Side-chain swaps in a minibinder against a Thiotrichales GatB/YqeY domain protein

The starting design was an 83-residue minibinder that sat with its fourth and fifth helices against a mostly helical face of the target, a GatB/YqeY domain-containing protein from Thiotrichales. Nothing was measured; all structures and outcomes here were computed predictions.

Target sequence: MSQIFDQLTLDMKESMKNKDKNRLTTIRMAMSVIKQKQIDEKIQITDEVVIAVITKMIKQRQDSFDQYIKANRAELAEGEKREIEILTQYMPKQLSDEEVVAIVQKAIESVGATSMKEIGKIMASVKKELAGRTDMSKVSAIVKSNLA

Starting binder: PREFLELPPAERARRLRRLVRRYRDELVRAEDDEAVFRRIFGGYAPGFTPADNALFGNRVKQALADGQEDRAVIILLRALAAQ

This is the structural model for those sequences.
């Protein structure tokens, strides 16, 4: 059961009524990817699955945005930006940099981690709380700096 | 590419989806990122450099390799609109 997927379904219907083509198209794409993953992997659609799919879709579009900017194609980058903005609405509430640092430091303290050898253990322990709420590359960097 | 721009938006998307489905395997395996323009548009899109065509074609190939047909079609539609 996925509350986020139910919200996507409701917002798809609302976008059709409001004739919001950009939002409708983006939501349909997300729902299509989620449904295909359910079929291919024979899994239930849960909030965790939906967050993982949307996270990957956002990252893919961020990479495309950066490449289009690098190539001086801002008009192509704008399309990616619009989709990122829409998709981000379905992610759990984002954490500030300060909140992320606090959670990471608490996890390091809890585990008693003193070296880079334990970075995987720290990342695993914070993933549940942080995944979908911040950039996990940033988290990895913060963990590394605190274990040095 | 001019022929596509003269179509109503829904028909434009439908034709692009049909072409993408027809050539999916070829496009995914092609070494040449510009294959997208040759197969879908019959050449380079007006107003794009060969580097631009390769860049945007690479995004279409990546989407198709990931099984994201809808994204591939959207990228193509955006390329047409950027004319």
């Amino acid at each position: 059961m996925s509350q986020i997927f139910d919200q996507l379904t409701l917002d798809m219907k609302e976008s059709m009524k409001n004739k919001d083509k950009n939002r409708l198209t983006t939501i349909r794409m997300a729902m299509s990817v989620i449904k295909q993953k359910q079929i291919d992997e024979k899994i239930q659609i849960t909030d965790e699955v939906v967050i993982a799919v949307i996270t990957k879709m956002i990252k893919q579009r961020q990479d495309s945005f950066d490449q289009y900017i690098k190539a001086n194609r801002a008009e192509l980058a704008e399309g990616e930006k619009r989709e990122i903005e829409i998709l981000t609405q379905y992610m759990p509430k984002q954490l500030s940099d300060e909140e992320v640092v606090a959670i990471v430091q608490k996890a390091i303290e809890s585990v008693g981690a003193t070296s880079m050898k334990e970075i995987g253990k720290i990342m695993a322990s914070v993933k549940k709380e942080l995944a979908g709420r911040t950039d996990m590359s940033k988290v990895s960097a913060i963990v590394k700096s605190n274990l040095a | 590419p001019r022929e596509f721009l003269e179509l109503p938006p829904a028909e434009r998307a439908r034709r692009l989806r049909r072409l993408v489905r027809r050539y999916r395997d070829e496009l995914v395996r092609a070494e040449d990122d510009e294959a997208v323009f040759r197969r879908i548009f019959g050449g380079y899109a007006p107003g794009f450099t060969p580097a631009d065509n390769a860049l945007f074609g690479n995004r279409v190939k990546q989407a198709l390799a990931d099984g994201q047909e809808d994204r591939a079609v959207i990228i193509l539609l955006r390329a047409l609109a950027a004319q």

On binder helix 4, Asp52 formed a salt bridge with the target's loop residue Arg73, which the binder's Phe48 also touched. Binder Leu55 lay against target Gln67 and Tyr68, binder Arg59 met target Ser64, and binder Asp66 hydrogen-bonded to target Gln60. On binder helix 5, Ile74 rested on target Thr25 and Met29, while binder Arg71 and Arg78 both paired with target Glu80 and Glu83. Each trial was built on, and compared with, the best design so far, called the template.

Trial 1 combined F48I and L55Y, and predicted recognition of the target was poorer than in the template. The binder residues that had touched target Arg73, Gln67 and Tyr68 changed shape, and the variant could not be placed reliably. Neither swap could be blamed individually.

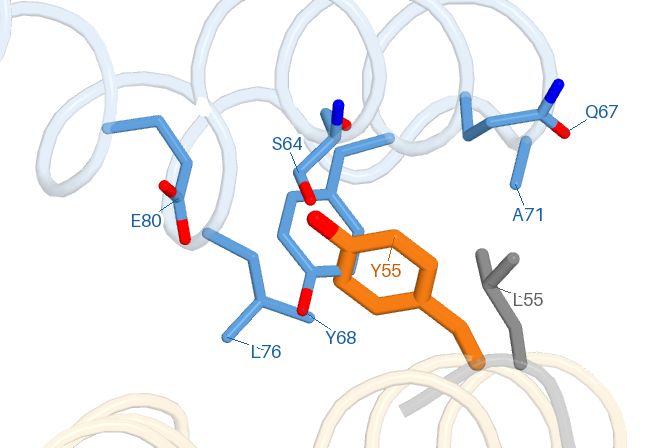
L55Y overlaid on the earlier pose near target Gln67 and Tyr68, with the old side chain gray, the new one orange and target residues blue. In every panel, a dashed line is a polar contact in that particular model; the text counts only contacts that most of the models share.

Carrying R71G in trial 2, the binder was impaired in modelled binding. Besides its salt bridges, the arginine had hydrogen-bonded to target Ser64 and lain against the similarly charged target Arg61. Glycine offered no side chain for these contacts and may have loosened helix 5; no dependable binding mode emerged.

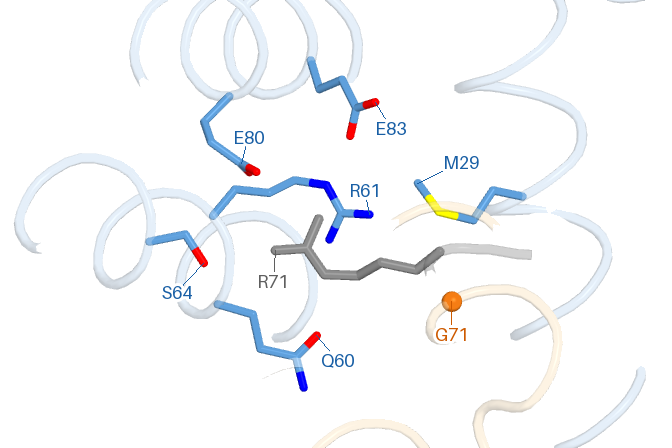
R71G beside target Arg61, Ser64, Glu80 and Glu83.

In trial 3, F56I was expected to raise affinity greatly. On helix 4, the phenylalanine had only grazed target Tyr68, whereas isoleucine settled against target Leu76, although binder Leu55 lost contact with target Gln67. The smaller, branched hydrophobe probably fitted this surface better than a rigid ring. This variant became the template.

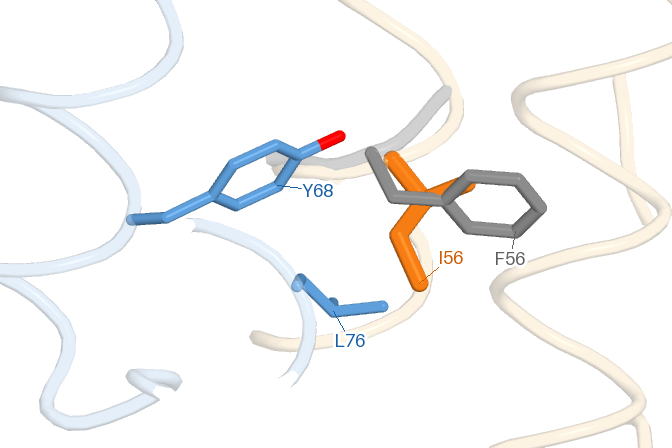
F56I beside target Tyr68 and Leu76.

In trial 4's R78S variant, predicted recognition was far poorer. The arginine had lain over target Gly79 and bridged to target Glu80 and Glu83, despite the target's Arg82 nearby. Serine, short and neutral, presumably could not hold that acidic patch, and the binder's placement became uncertain.

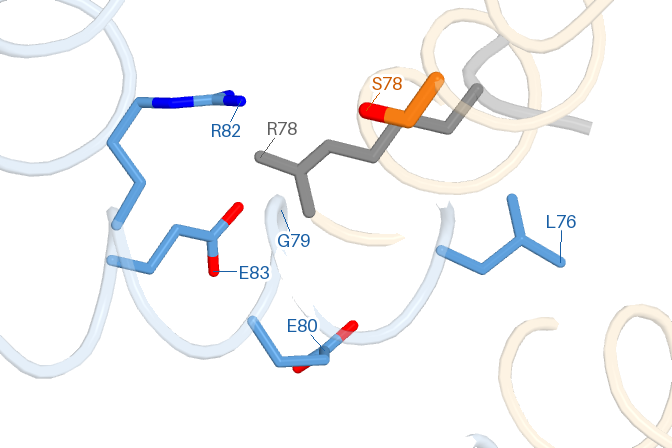
R78S near target Gly79, Glu80, Arg82 and Glu83.

With R59Y and R71F in trial 5, the binder was severely impaired in computed binding. Binder Arg59 had contacted target Ser64 and Tyr68, and binder Arg71 the two target glutamates. Aromatic rings removed both charges and the complex could not be modelled convincingly, leaving each swap's share unclear.

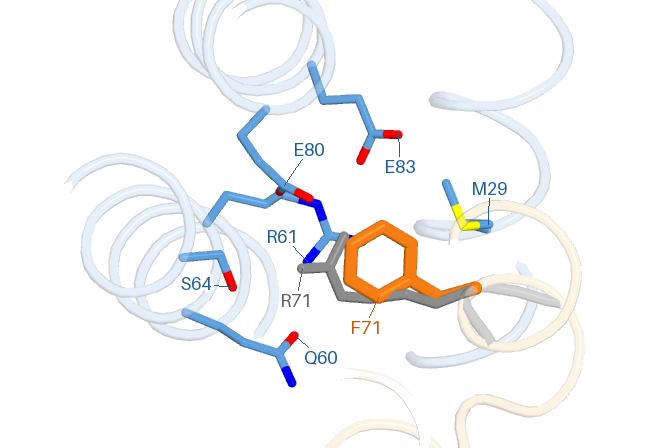
R71F overlaid on the earlier pose near target Arg61, Glu80 and Glu83.

Trial 6's pair, R59L and R71H, was expected to raise affinity. Leucine kept the contacts with target Ser64 and Tyr68 and added Gln67. Histidine gave up the salt bridges but hydrogen-bonded to target Glu80 and touched target Arg61 without the charge conflict. Elsewhere, binder Ile56 shifted from target Leu76 to Tyr68, and binder Gln62 and Gln68 gained hydrogen bonds to target Gln67 and Gln60, respectively. Helix 4 may have seated better overall. Both swaps entered the template.

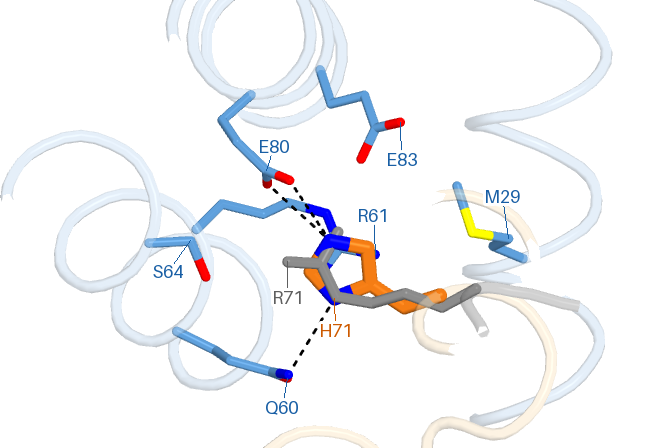
R71H among target Arg61, Ser64, Glu80 and Glu83.

With Q68N and H71R in trial 7, predicted recognition was about equal to the template's. In the binder's loop, Gln68 had hydrogen-bonded to target Gln60 and Arg61; the shorter asparagine merely brushed target Val33. Arginine regained its salt bridges, but binder Leu59 and Gln62 let go of target Gln67. Gains and losses may have cancelled, and neither swap was kept.

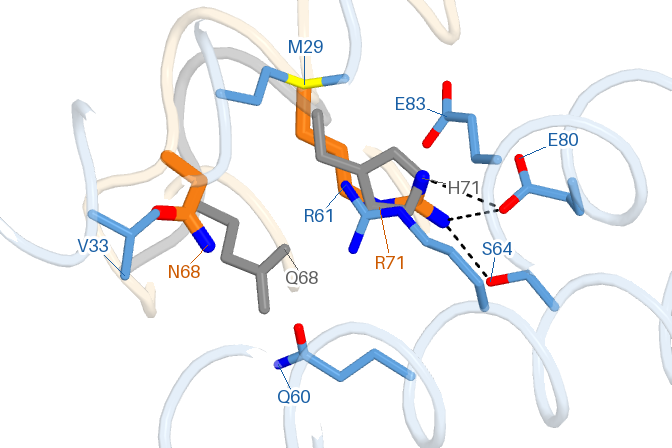
H71R and Q68N near target Val33, Gln60, Arg61 and Glu80.

Carrying P9E in trial 8, the binder was essentially unchanged in modelled binding. The helix 2 proline had made no lasting contact, and glutamate reached target Lys21. Peripheral salt bridges compete with water and often contribute little, which could explain this result. Proline stayed.

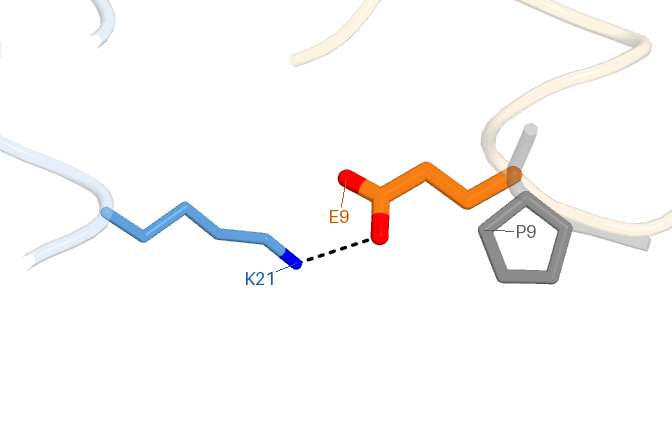
P9E beside target Lys21.

In trial 9, L16I and Q68D were expected to leave affinity about intact. Binder position 16, on helix 2, had no stable target contact either way. Aspartate traded the glutamine's hydrogen bonds for a salt bridge to target Arg61 and contact with target Val33. Binder Asp66 also paired with target Lys56, while binder Gln62 lost its hydrogen bond. The exchange appeared roughly even and was not kept.

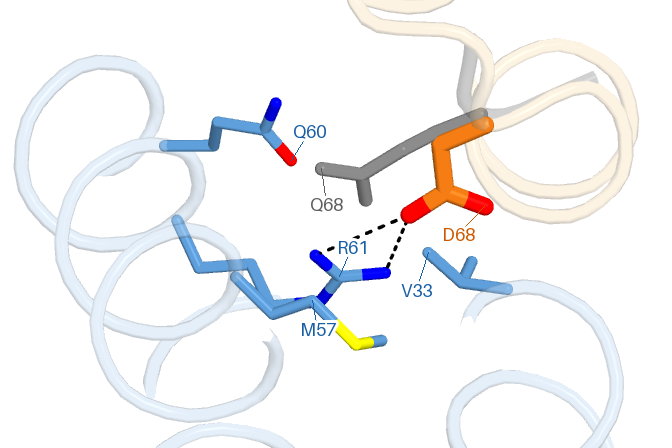
Q68D near target Val33, Met57, Gln60 and Arg61.

In trial 10's Q62H variant, predicted recognition was poorer. The helix 4 glutamine had hydrogen-bonded to target Gln67, whereas histidine only skimmed target Gln60. The flexible amide probably reached a partner that the ring could not.

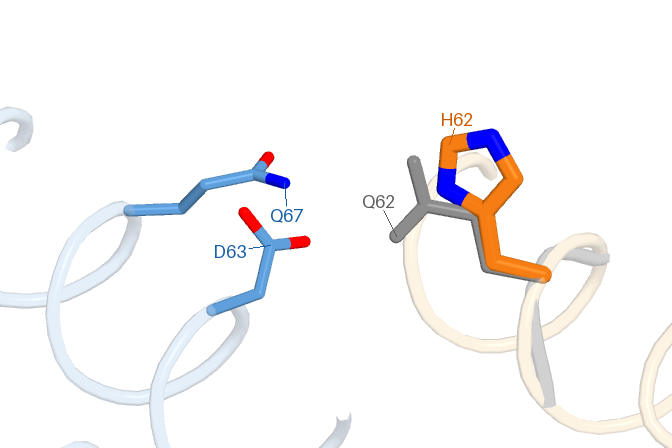
Q62H beside target Asp63 and Gln67.

With A63T in trial 11, computed binding was impaired. Neither residue contacted the target consistently, and binder Leu55 even gained target Ala71, so the contacts did not explain the loss. Threonine's lower helix propensity was one possible cause, given its place in helix 4.

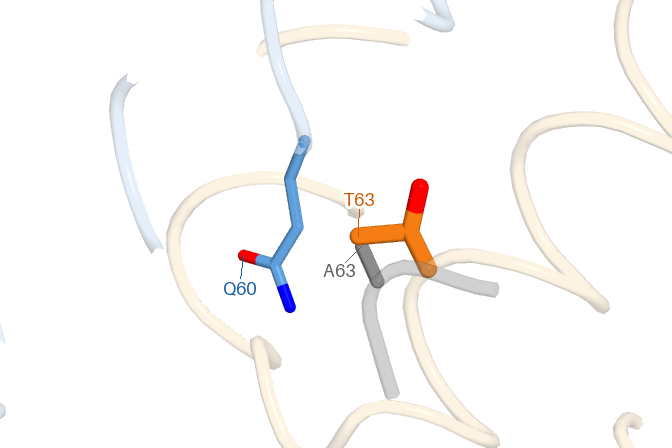
A63T with target Gln60.

Trial 12's L59V and Q62L were expected to lower affinity. Valine retained target Gln67 and Tyr68 but no longer reached Ser64, and leucine at binder position 62 could not hydrogen-bond to target Gln67. Either loss may have mattered, and new contacts with target Ala71 and Lys56 did not compensate.

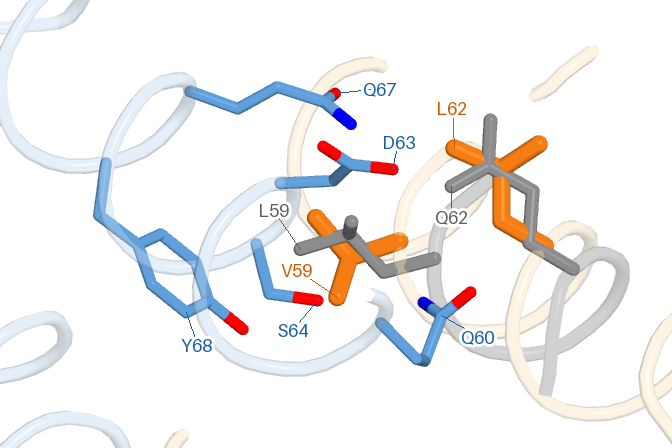
L59V and Q62L near target Ser64, Gln67 and Tyr68.

With R78H and Q83Y in trial 13, predicted recognition was far poorer, and no trustworthy arrangement emerged. The binder's terminal Gln83 had hardly met target Arg73, whereas its Arg78 had held target Glu80 and Glu83. Given R78S, the shorter, mostly neutral histidine was the likelier cause, though it was not tested alone.

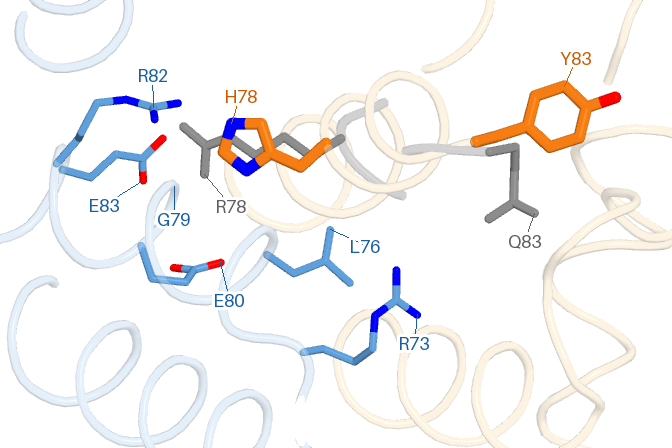
R78H and Q83Y near target Arg73, Glu80 and Glu83.

Carrying D52N and I75L in trial 14, the binder was greatly impaired in modelled binding. Asparagine reduced the salt bridge with target Arg73 to a hydrogen bond. On helix 5, leucine pressed against target Tyr68, which isoleucine had only grazed, and binder Gln62 lost its bond to target Gln67. Lost charge, altered packing or both could have been responsible.

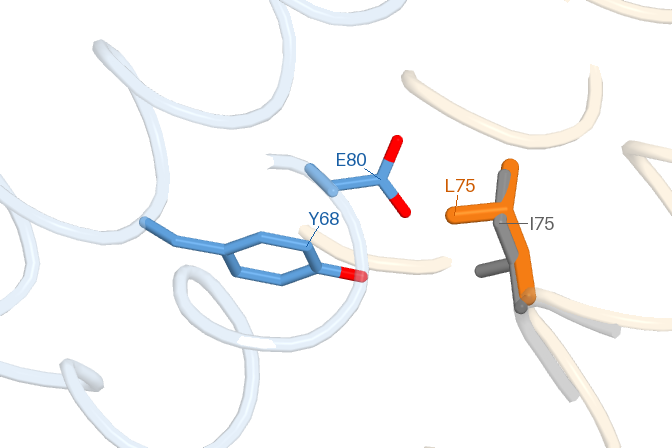
I75L beside target Tyr68 and Glu80.

In trial 15, I75V and R78T were expected to lower affinity sharply. The isoleucine had made only glancing contact with target Tyr68 and Glu80, but threonine could not replace the arginine's salt bridges. The binder lacked a reliable placement, as with the earlier Arg78 replacements, although valine may have contributed.

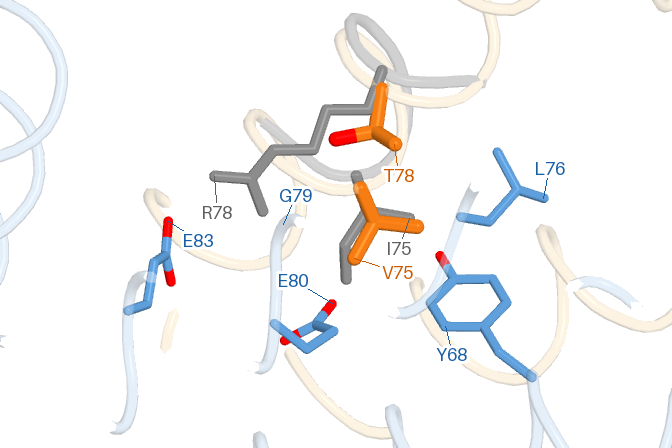
R78T and I75V near target Tyr68, Glu80 and Glu83.

In trial 16's H71F variant, predicted recognition was far poorer. Phenylalanine lay against target Gln60, Arg61 and Glu80 but lacked histidine's hydrogen bond to that glutamate. Since arginine and histidine both served here and glycine and phenylalanine did not, the site seemed to need a polar partner for target Glu80.

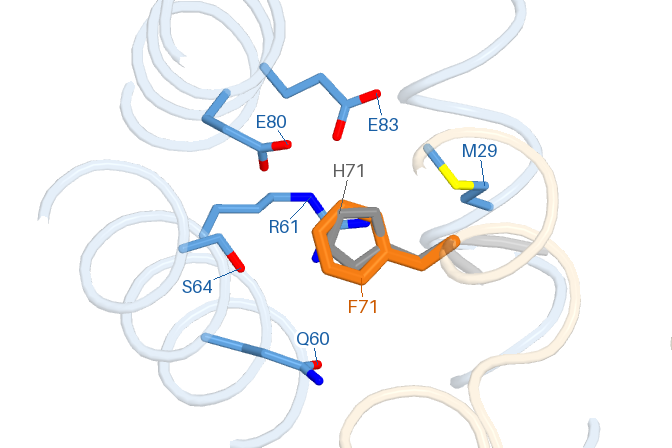
H71F among target Gln60, Arg61 and Glu80.

With L55F in trial 17, computed binding was severely impaired. The ring kept leucine's contacts with target Gln67 and Tyr68 and added Ala71, so the contacts alone gave no explanation. It may have been too bulky for helix 4 to sit comfortably.

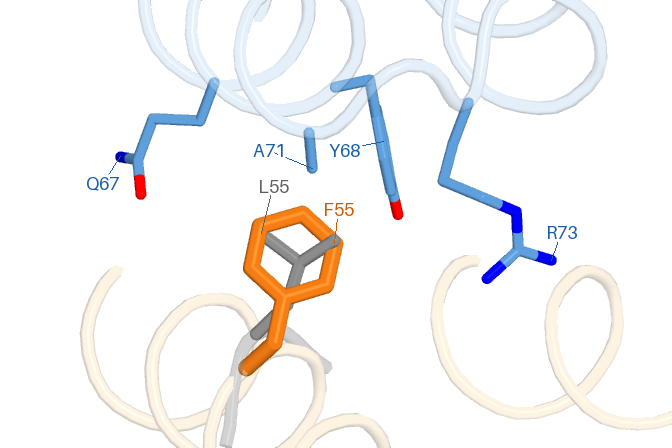
L55F beside target Gln67, Tyr68 and Ala71.

Trial 18's D66A and H71R were expected to leave affinity roughly intact. Alanine dropped the aspartate's contacts with target Lys56 and Gln60, while arginine recovered its salt bridges and its charge conflict with target Arg61. As in trial 7, helix 4 lost contacts with target Gln67 and Tyr68, suggesting that arginine's gains came at a cost. The template stood.

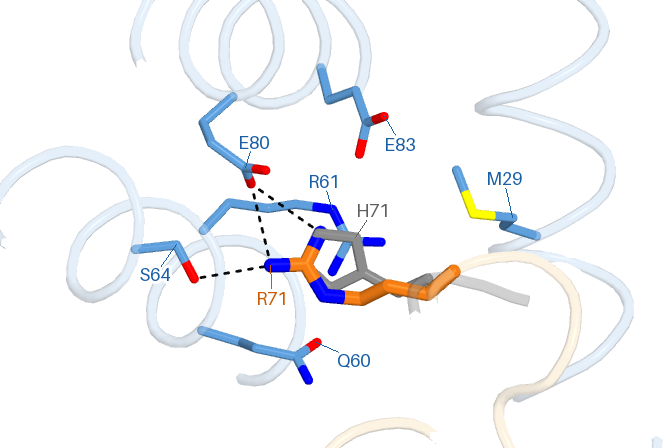
H71R among target Gln60, Arg61, Glu80 and Glu83.

With D66Q and Q68L in trial 19, predicted recognition improved over the template. Binder Gln66 made a backbone-mediated hydrogen bond with target Lys56, which aspartate had simply touched. Binder Leu68 exchanged the glutamine's hydrogen bonds for packing against target Val33, Met57 and Gln60, and binder Leu55 gained target Ala71. Covering the hydrophobic valine and methionine plausibly helped, but the swaps were not separated. Both were kept.

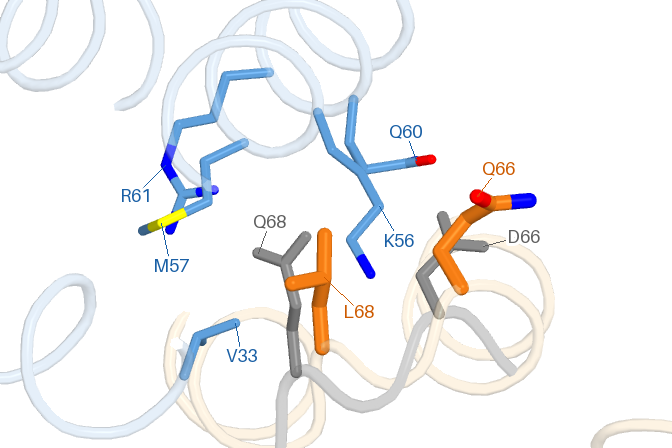
Q68L and D66Q near target Val33, Lys56, Met57 and Gln60.

That variant was the best overall. It carried F56I, R59L, D66Q, Q68L and R71H, had a confidently modelled interface, and was predicted to bind far better than the start.

Final binder: PREFLELPPAERARRLRRLVRRYRDELVRAEDDEAVFRRIFGGYAPGFTPADNALIGNLVKQALAQGLEDHAVIILLRALAAQ

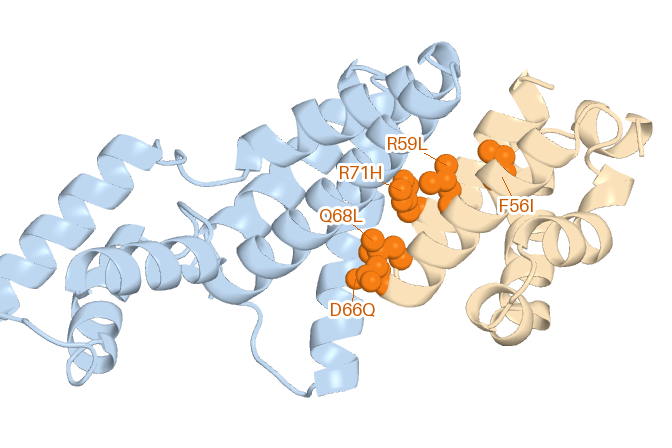
The final complex, with the target pale blue, the binder pale orange and side chains differing from the start as orange spheres.

Against this target, the predictions favored charged anchors around moderately sized aliphatic side chains. The clearest anchor was binder Arg78 against target Glu80 and Glu83, as every variant lacking it fared far worse. Binder Asp52 opposite target Arg73 also looked worth keeping, though that evidence came from a paired swap. Binder position 71 favored a hydrogen-bond donor for target Glu80, with histidine and arginine variants performing comparably.

Along target Ser64, Gln67 and Tyr68, the predictions favored binder Leu55, Ile56 and Leu59, with isoleucine giving the clearest single gain. They also preferred binder Gln62 for target Gln67, alanine at binder position 63, and binder Gln66 together with Leu68 against target Lys56, Val33 and Met57. They disfavored phenylalanine at binder positions 55, 56 and 71, and showed no net reward for variants adding salt bridges from binder positions 9 or 68.